User: The target is the universal stress protein from Halorubrum sp. SD690R.

Target sequence: MSLVVPFDDSALAKAALVRARQFDRVLNEGVRVVSVIPTQNIRYARERGWLGENEPFDGSQIVQSLRASALKLAPDAQFEYFVTRRSASSGTIAKQIRRFARDNDATIVFIGSKNAGRFAHALTVGSSVASGKKYDTMIITQPHLPEIRTLEQLDPSEEISGDQ

Starting nanobody, numbered sequentially along the chain: QVQLVESGGGLVRPGGSLRLSCAASGSIPEIIQMGWYRQAPGKQRELVARIADDWPPLYADSVKGRFTISRDNAKNAVYLQMNSLKPEDTAVYYCNAQEDDEDADEYWGQGTQVTVSS

The predicted pose of the binder on its target:
């Protein structure tokens, strides 16, 4: 069993990873982070802050940066990545994540994306039709990260009472 | 329809080496990445190594520095060089390929047994 977090280093994806870590304190399943990277897609990478302006595409550097960012937020998480074609659609990316979640016996997939509704739908539709895979999808819409310090300083039960 | 066939498994003593090969045959689609997984009795199938064009190979932590994945695009083949083999490497090794298509179709071989024992 695992808690799965698709990760593109966006503020929402970071918030999703923090939420997964909070759930892991209770569920004790382990957090698994997955990044899906369209090869040689400079525009896609720049839009996500993986590359600076005028930087050439460097897959090794992108992977190292994504891994470092994820492990800074969740030091005990497992990190994996997949390469996709340059022109991969969001549906292709979602299918890769759905397969990863299935292969790792995910119980919850935490989604932090501005297009989370469509992305969450793509993750669940294929799952119900193809495999009967059973995981919940949690959509994270709050991008604030200051809670990470507060969470680290507070008992999770005390913090949860404020949010419920 | 693509078929993946593994070869190169066998019995080897600890510290030995094996080279696994996997070749695609049939109607071979465009493949974006290939990999090796393994399954020991009573355990879940786990990733060993994955490779895509021009990307750094991904390895499981347990095999880093001992195993090397490589790909021959002209033959649509993937290889796993396994050095410094340990008893915990004993498993059935499966070849995996992912199609470069909108459905991200995935294909699996039937597996080849690797046994590391003194």
């Amino acid at each position: 069993m695992s808690l799965v977090v698709p990760f593109d280093d966006s503020a929402l994806a970071k918030a999703a990873l923090v939420r997964a870590r909070q759930f892991d304190r209770v569920l004790n399943e382990g957090v698994r982070v997955v990044s899906v990277i369209p090869t040689q897609n400079i525009r896609y990478a720049r839009e996500r802050g993986w590359l600076g302006e005028n930087e050439p595409f460097d897959g090794s550097q992108i992977v190292q940066s994504l891994r470092a960012s994820a492990l800074k937020l969740a030091p005990d998480a497992q990190f994996e990545y997949f390469v996709t074609r340059r022109s991969a659609s969001s549906g292709t990316i979602a299918k890769q994540i759905r397969r990863f979640a299935r292969d790792n016996d995910a119980t919850i997939v935490f989604i932090g994306s501005k297009n989370a509704g469509r992305f969450a739908h793509a993750l669940t539709v294929g799952s119900s039709v193809a495999s009967g895979k059973k995981y919940d999808t949690m959509i994270i819409t709050q991008p604030h990260l200051p809670e990470i310090r507060t969470l680290e300083q507070l008992d999770p039960s005390e913090e949860i009472s404020g949010d419920q | 329809q693509v078929q993946l066939v593994e070869s190169g498994g066998g019995l080897v003593r600890p510290g030995g080496s094996l080279r696994l090969s996997c070749a695609a045959s049939g109607s071979i689609p465009e493949i974006i990445q290939m990999g090796w997984y393994r399954q020991a009795p009573g355990k879940q199938r786990e990733l060993v190594a994955r490779i895509a064009d021009d990307w750094p190979p991904l390895y499981a932590d347990s095999v880093k520095g001992r195993f090397t994945i490589s790909r021959d695009n002209a033959k649509n083949a993937v290889y796993l060089q396994m050095n410094s083999l340990k008893p915990e490497d004993t498993a059935v090794y499966y070849c995996n390929a992912q199609e470069d298509d909108e459905d991200a179709d995935e294909y699996w071989g039937q597996g080849t047994q690797v046994t590391v024992s003194s």

Every gain, loss and neutral effect here, like every structure, is computed rather than measured.

Is binding worse or better with binder glutamine 98 to leucine?

Advisor: Far worse, by prediction. Gln98 in CDR3 hydrogen-bonds to target Gln96, which a leucine side chain cannot do. That loss may be the cause, but the variant cannot be reliably placed on the target.

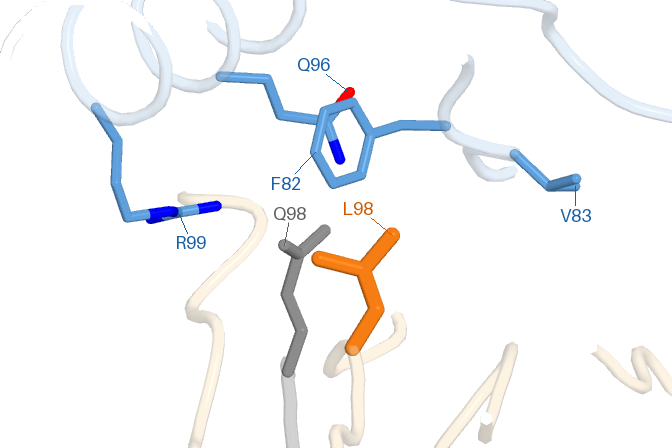
Glutamine 98 to leucine near target Gln96 and Arg99, with the old side chain gray, the new one orange and target residues blue. In every panel, a dashed line is a polar contact in that particular model; some don't hold up in repeat predictions, and the text doesn't count them.

User: Does glutamine 33 to serine weaken or strengthen binding?

Advisor: It weakens predicted binding. Gln33 in CDR1 hydrogen-bonds to the backbone of target Val83. Serine may be too short to reach, though the modelled complex is too uncertain to confirm this.

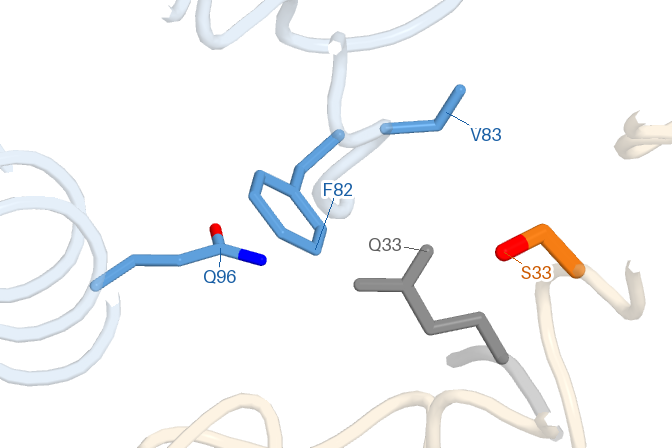
Glutamine 33 to serine beside target Phe82, Val83 and Gln96.

User: Relative to the parent sequence, is the proline 56 to tryptophan variant a tighter or looser binder?

Advisor: Tighter, as modelled, so it becomes the parent sequence. Pro56 in CDR2 rests against target Ser60, and its backbone hydrogen-bonds to target Tyr81. Tryptophan keeps both contacts, reaches target Gln64 and adds a backbone hydrogen bond to Ser60. Its broad ring and its backbone NH, which proline lacks, may both help.

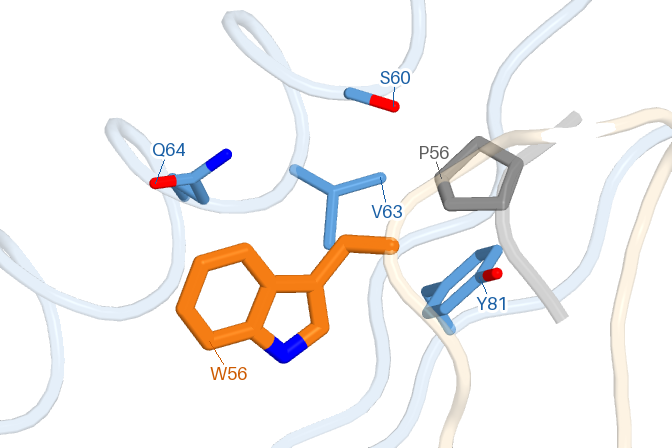
Proline 56 to tryptophan beside target Ser60, Gln64 and Tyr81.

User: Does glutamine 33 to isoleucine strengthen binding?

Advisor: No, predicted binding gets much weaker. Gln33 lies against target Phe82 and Val83 and bonds to the latter's backbone, while isoleucine yields no trustworthy complex. Together with serine, this suggests the position needs both reach and polarity.

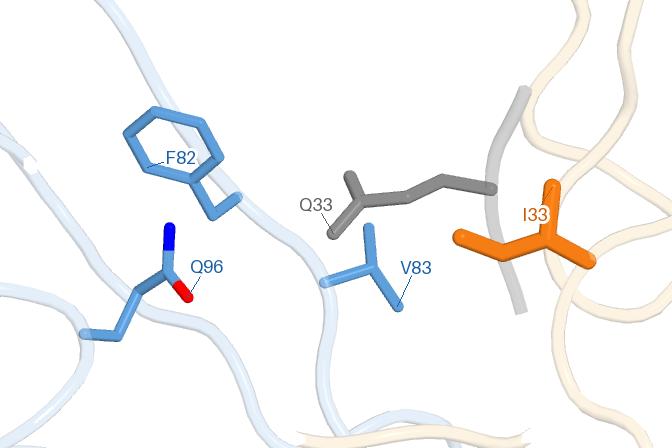
Glutamine 33 to isoleucine near target Phe82 and Val83.

User: Is binding worse or better with leucine 58 to glycine?

Advisor: It is computed to be far worse. Leu58 in CDR2 nestles against target Glu80 and Tyr81. Glycine removes that side chain and probably loosens the backbone, although the variant's placement is unresolved.

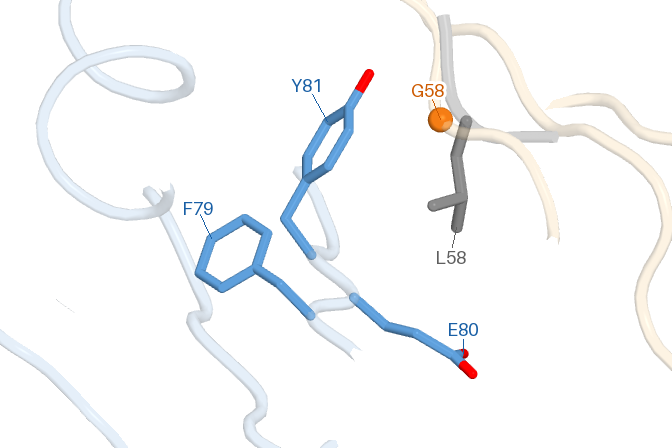
Leucine 58 to glycine beside target Phe79, Glu80 and Tyr81.

User: Does aspartate 101 to asparagine weaken or strengthen binding?

Advisor: It strengthens predicted binding and joins Trp56 in the parent sequence. This CDR3 residue only grazes target Arg85 and Thr92, before and after. The substitution removes a negative charge at similar size, but the contacts do not explain the gain.

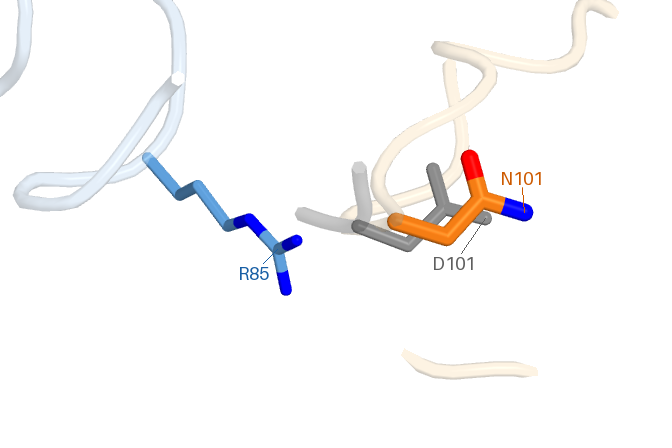
Aspartate 101 to asparagine near target Arg85.

User: Is the leucine 58 to aspartate variant tighter or looser than the parent sequence?

Advisor: Much looser, by prediction, with no dependable bound structure. Aspartate would replace leucine's packing against target Glu80 and Tyr81 with a negative charge beside that glutamate. Like glycine, it points to a need for nonpolar bulk.

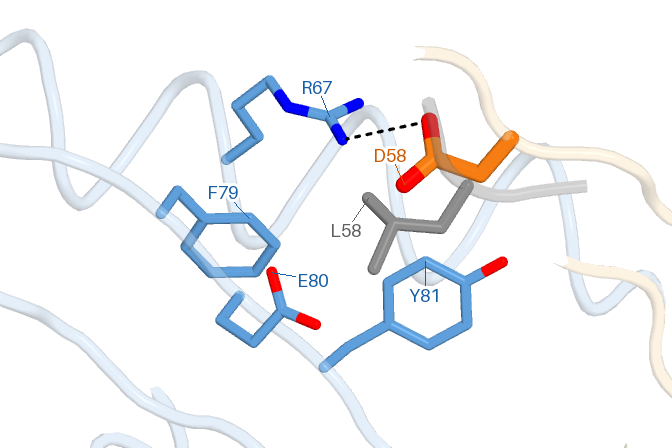
Leucine 58 to aspartate near target Arg67, Glu80 and Tyr81.

User: Does proline 57 to glycine strengthen binding?

Advisor: No, modelled binding gets weaker. Pro57 in CDR2 just brushes target Tyr81, and glycine makes no consistent contact. Proline's value may lie in stiffening the loop.

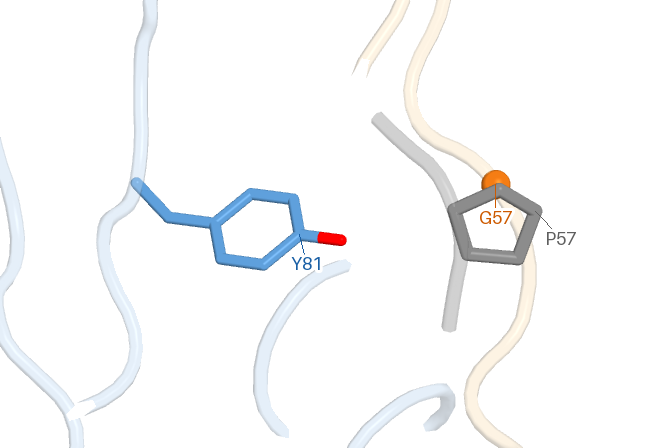
Proline 57 to glycine near target Tyr81.

User: Is binding worse or better with tryptophan 55 to phenylalanine?

Advisor: Better, by prediction, and the substitution is carried forward. In the parent sequence, this CDR2 tryptophan touches target Phe57 and Gly59, with a backbone hydrogen bond to Ser60. Phenylalanine gives up that bond but adds packing against target Ile37, Val63, Tyr81 and Val83, while binder Arg50 settles against target Glu80. The smaller ring seems to fit this hydrophobic pocket better.

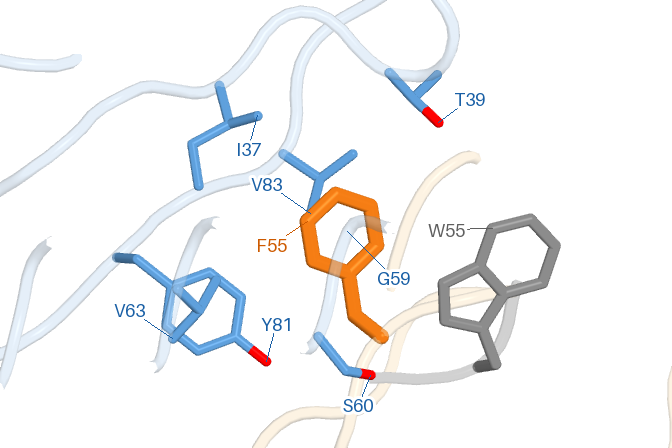
Tryptophan 55 to phenylalanine among target Ile37, Val63, Tyr81 and Val83.

User: Does phenylalanine 55 to isoleucine weaken or strengthen binding?

Advisor: It sharply weakens computed binding. Isoleucine keeps target Gly59, Val63 and Tyr81 but loses Ile37, Phe57 and Val83, probably underfilling the pocket. Binder Trp56 and Asp103 each lose a backbone hydrogen bond. New contacts, including a salt bridge from binder Asp61 to target Arg67, apparently do not compensate.

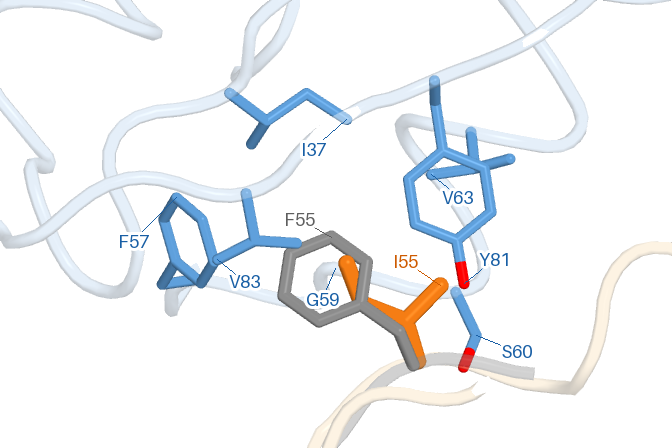
Phenylalanine 55 to isoleucine among target Ile37, Phe57, Val63 and Tyr81.

User: Against the parent sequence, is the arginine 50 to phenylalanine variant tighter or looser?

Advisor: Far looser, as modelled. Arg50 in CDR2 lies along target Glu80 and Phe82, forms a salt bridge with Glu80 and hydrogen-bonds to the Tyr81 backbone. Phenylalanine contacts Tyr81 and Phe82 but makes neither polar link. Binder Ile32 also loses target Arg85, so the bulky ring may shift the interface.

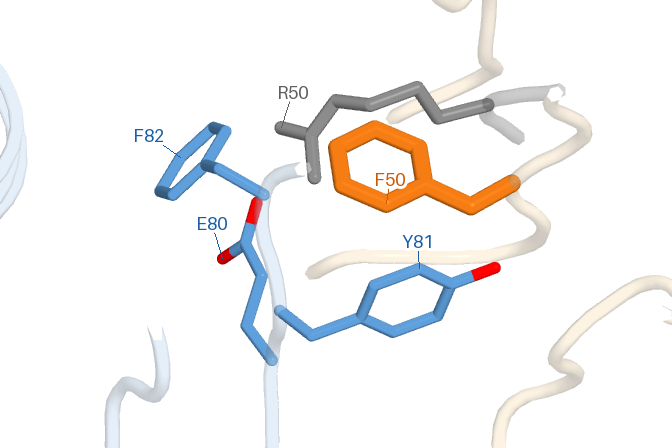
Arginine 50 to phenylalanine beside target Glu80, Tyr81 and Phe82.

User: Does isoleucine 32 to leucine strengthen binding?

Advisor: No, binding is expected to weaken. Ile32 in CDR1 covers target Val83, Thr84 and Arg85, whereas leucine misses Arg85. Branching close to the backbone may suit this surface better.

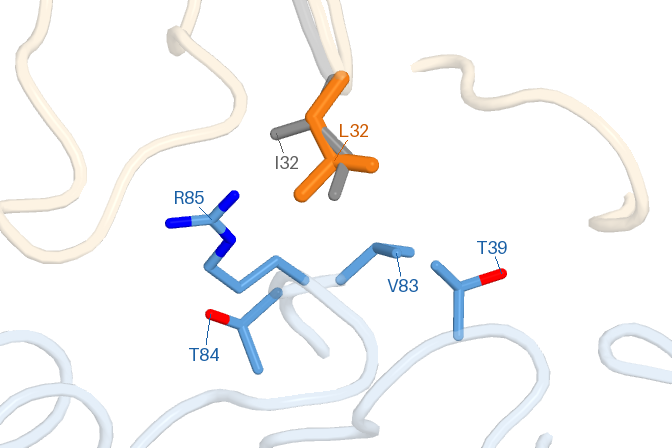
Isoleucine 32 to leucine beside target Val83, Thr84 and Arg85.

User: Is binding worse or better with arginine 50 to proline?

Advisor: Neither; predicted binding is about the same, and the parent sequence keeps arginine. Proline loses the links to target Glu80 and Phe82 and merely leans on Tyr81. Binder Asp54 gains a backbone hydrogen bond with target Ser60, and binder Leu58 trades target Glu80 for Arg67 and Phe79, which may compensate. The missing salt bridge alone therefore seems insufficient to explain the phenylalanine result.

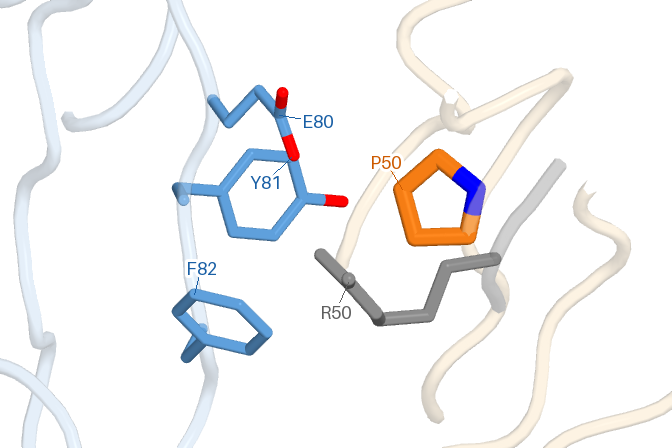
Arginine 50 to proline beside target Glu80, Tyr81 and Phe82.

User: Does asparagine 101 to glycine weaken or strengthen binding?

Advisor: It greatly weakens predicted binding. Both residues only skim target Arg85 and Thr92, but binder Ile32 loses Arg85 and binder Gln98 loses a hydrogen bond to the backbone of target Val83. A more flexible CDR3 may unsettle these contacts.

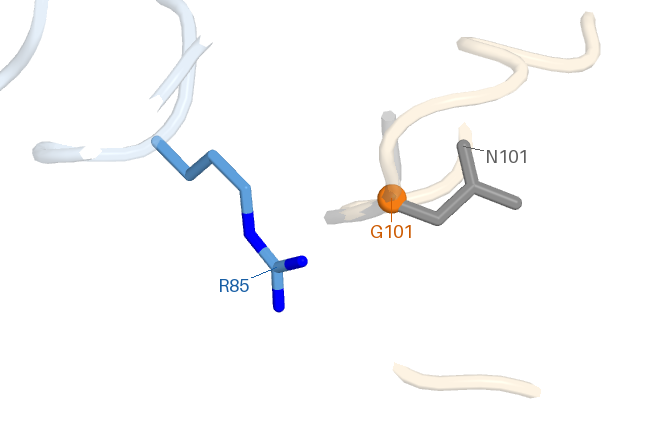
Asparagine 101 to glycine near target Arg85.

User: Is the phenylalanine 55 to leucine variant a tighter or looser binder than the parent sequence?

Advisor: Much looser, by computation. Where phenylalanine fills the pocket, leucine holds no stable target contact. Binder Arg50, Trp56 and Gln98 each lose a contact too, although binder Asp103 gains a salt bridge to target Lys95. As with isoleucine, hydrophobicity without a flat ring appears insufficient.

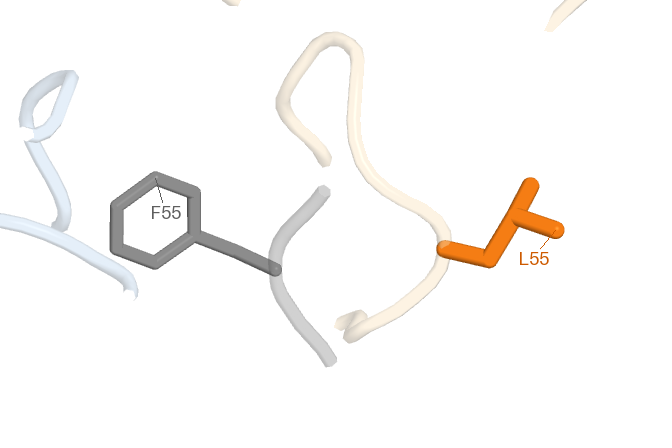
Phenylalanine 55 to leucine, with the old binder overlaid on the new pose and no target residue near enough to draw.

User: Does asparagine 101 to alanine strengthen binding?

Advisor: No, predicted binding gets weaker, though less than with glycine. Contact with target Arg85 and Thr92 stays marginal. Despite gains elsewhere, the same binder Ile32 and Gln98 contacts disappear, as does Arg50's packing against target Glu80. Asparagine may act indirectly by shaping the loop.

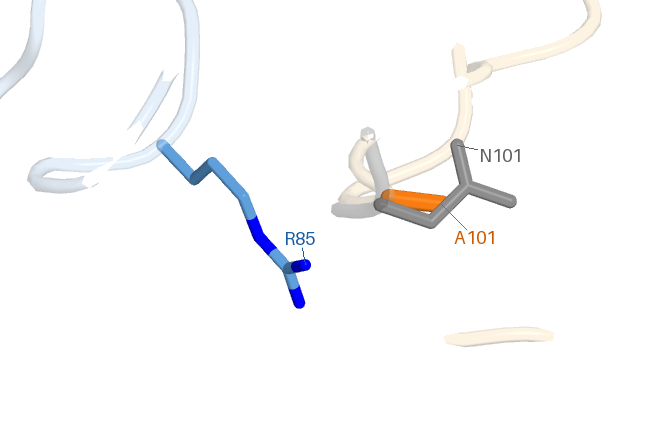
Asparagine 101 to alanine near target Arg85.

User: Is binding worse or better with tryptophan 56 to asparagine?

Advisor: Worse, as modelled. Asparagine keeps the contacts with target Ser60 and adds a side-chain hydrogen bond to it, but the backbone bond to target Tyr81 goes. Binder Arg50 loses its packing against target Glu80, while CDR3 gains contacts. Tryptophan's bulk may help seat CDR2.

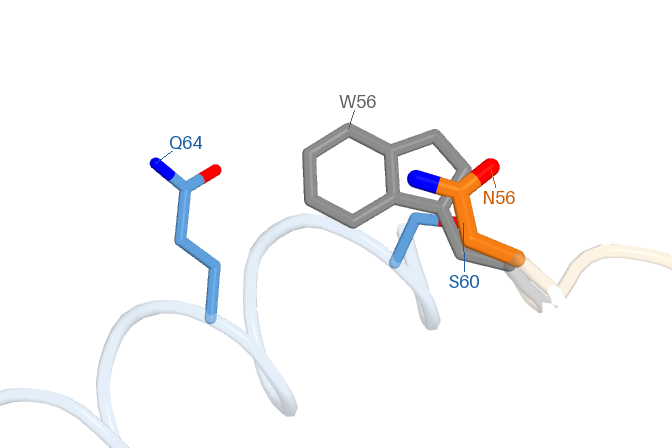
Tryptophan 56 to asparagine beside target Ser60 and Gln64.

User: Which design is best overall?

Advisor: The one combining proline 56 to tryptophan, aspartate 101 to asparagine and tryptophan 55 to phenylalanine. It is predicted to bind far better than the start, with a confidently modelled interface.

Final sequence: QVQLVESGGGLVRPGGSLRLSCAASGSIPEIIQMGWYRQAPGKQRELVARIADDFWPLYADSVKGRFTISRDNAKNAVYLQMNSLKPEDTAVYYCNAQEDNEDADEYWGQGTQVTVSS

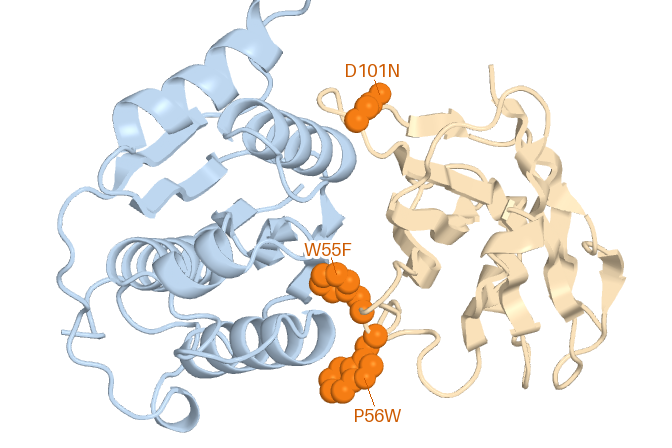
The whole final complex, target pale blue and binder pale orange, with the substituted Phe55, Trp56 and Asn101 side chains as orange spheres.

User: What does this target want from a binder?

Advisor: The predictions favor close packing along the target strand around Tyr81 and Val83. On the binder, that means a phenyl ring at 55 for the adjoining hydrophobic pocket, tryptophan at 56 against target Ser60, and nonpolar Leu58 and Ile32. Long amide side chains are preferred at 33 and 98, where they hydrogen-bond to the backbone of target Val83. Binder Asp100 and Glu106 pair with target Arg85 and Arg99, though no variant tests them.

The predictions also favor keeping binder Pro57 and Asn101, possibly for loop shape. At 50, arginine and proline fare similarly, while phenylalanine is strongly disfavored. They argue against glycine at 57, 58 or 101, aspartate at 58, branched aliphatic residues at 55, and hydrophobic replacements for Gln33 or Gln98.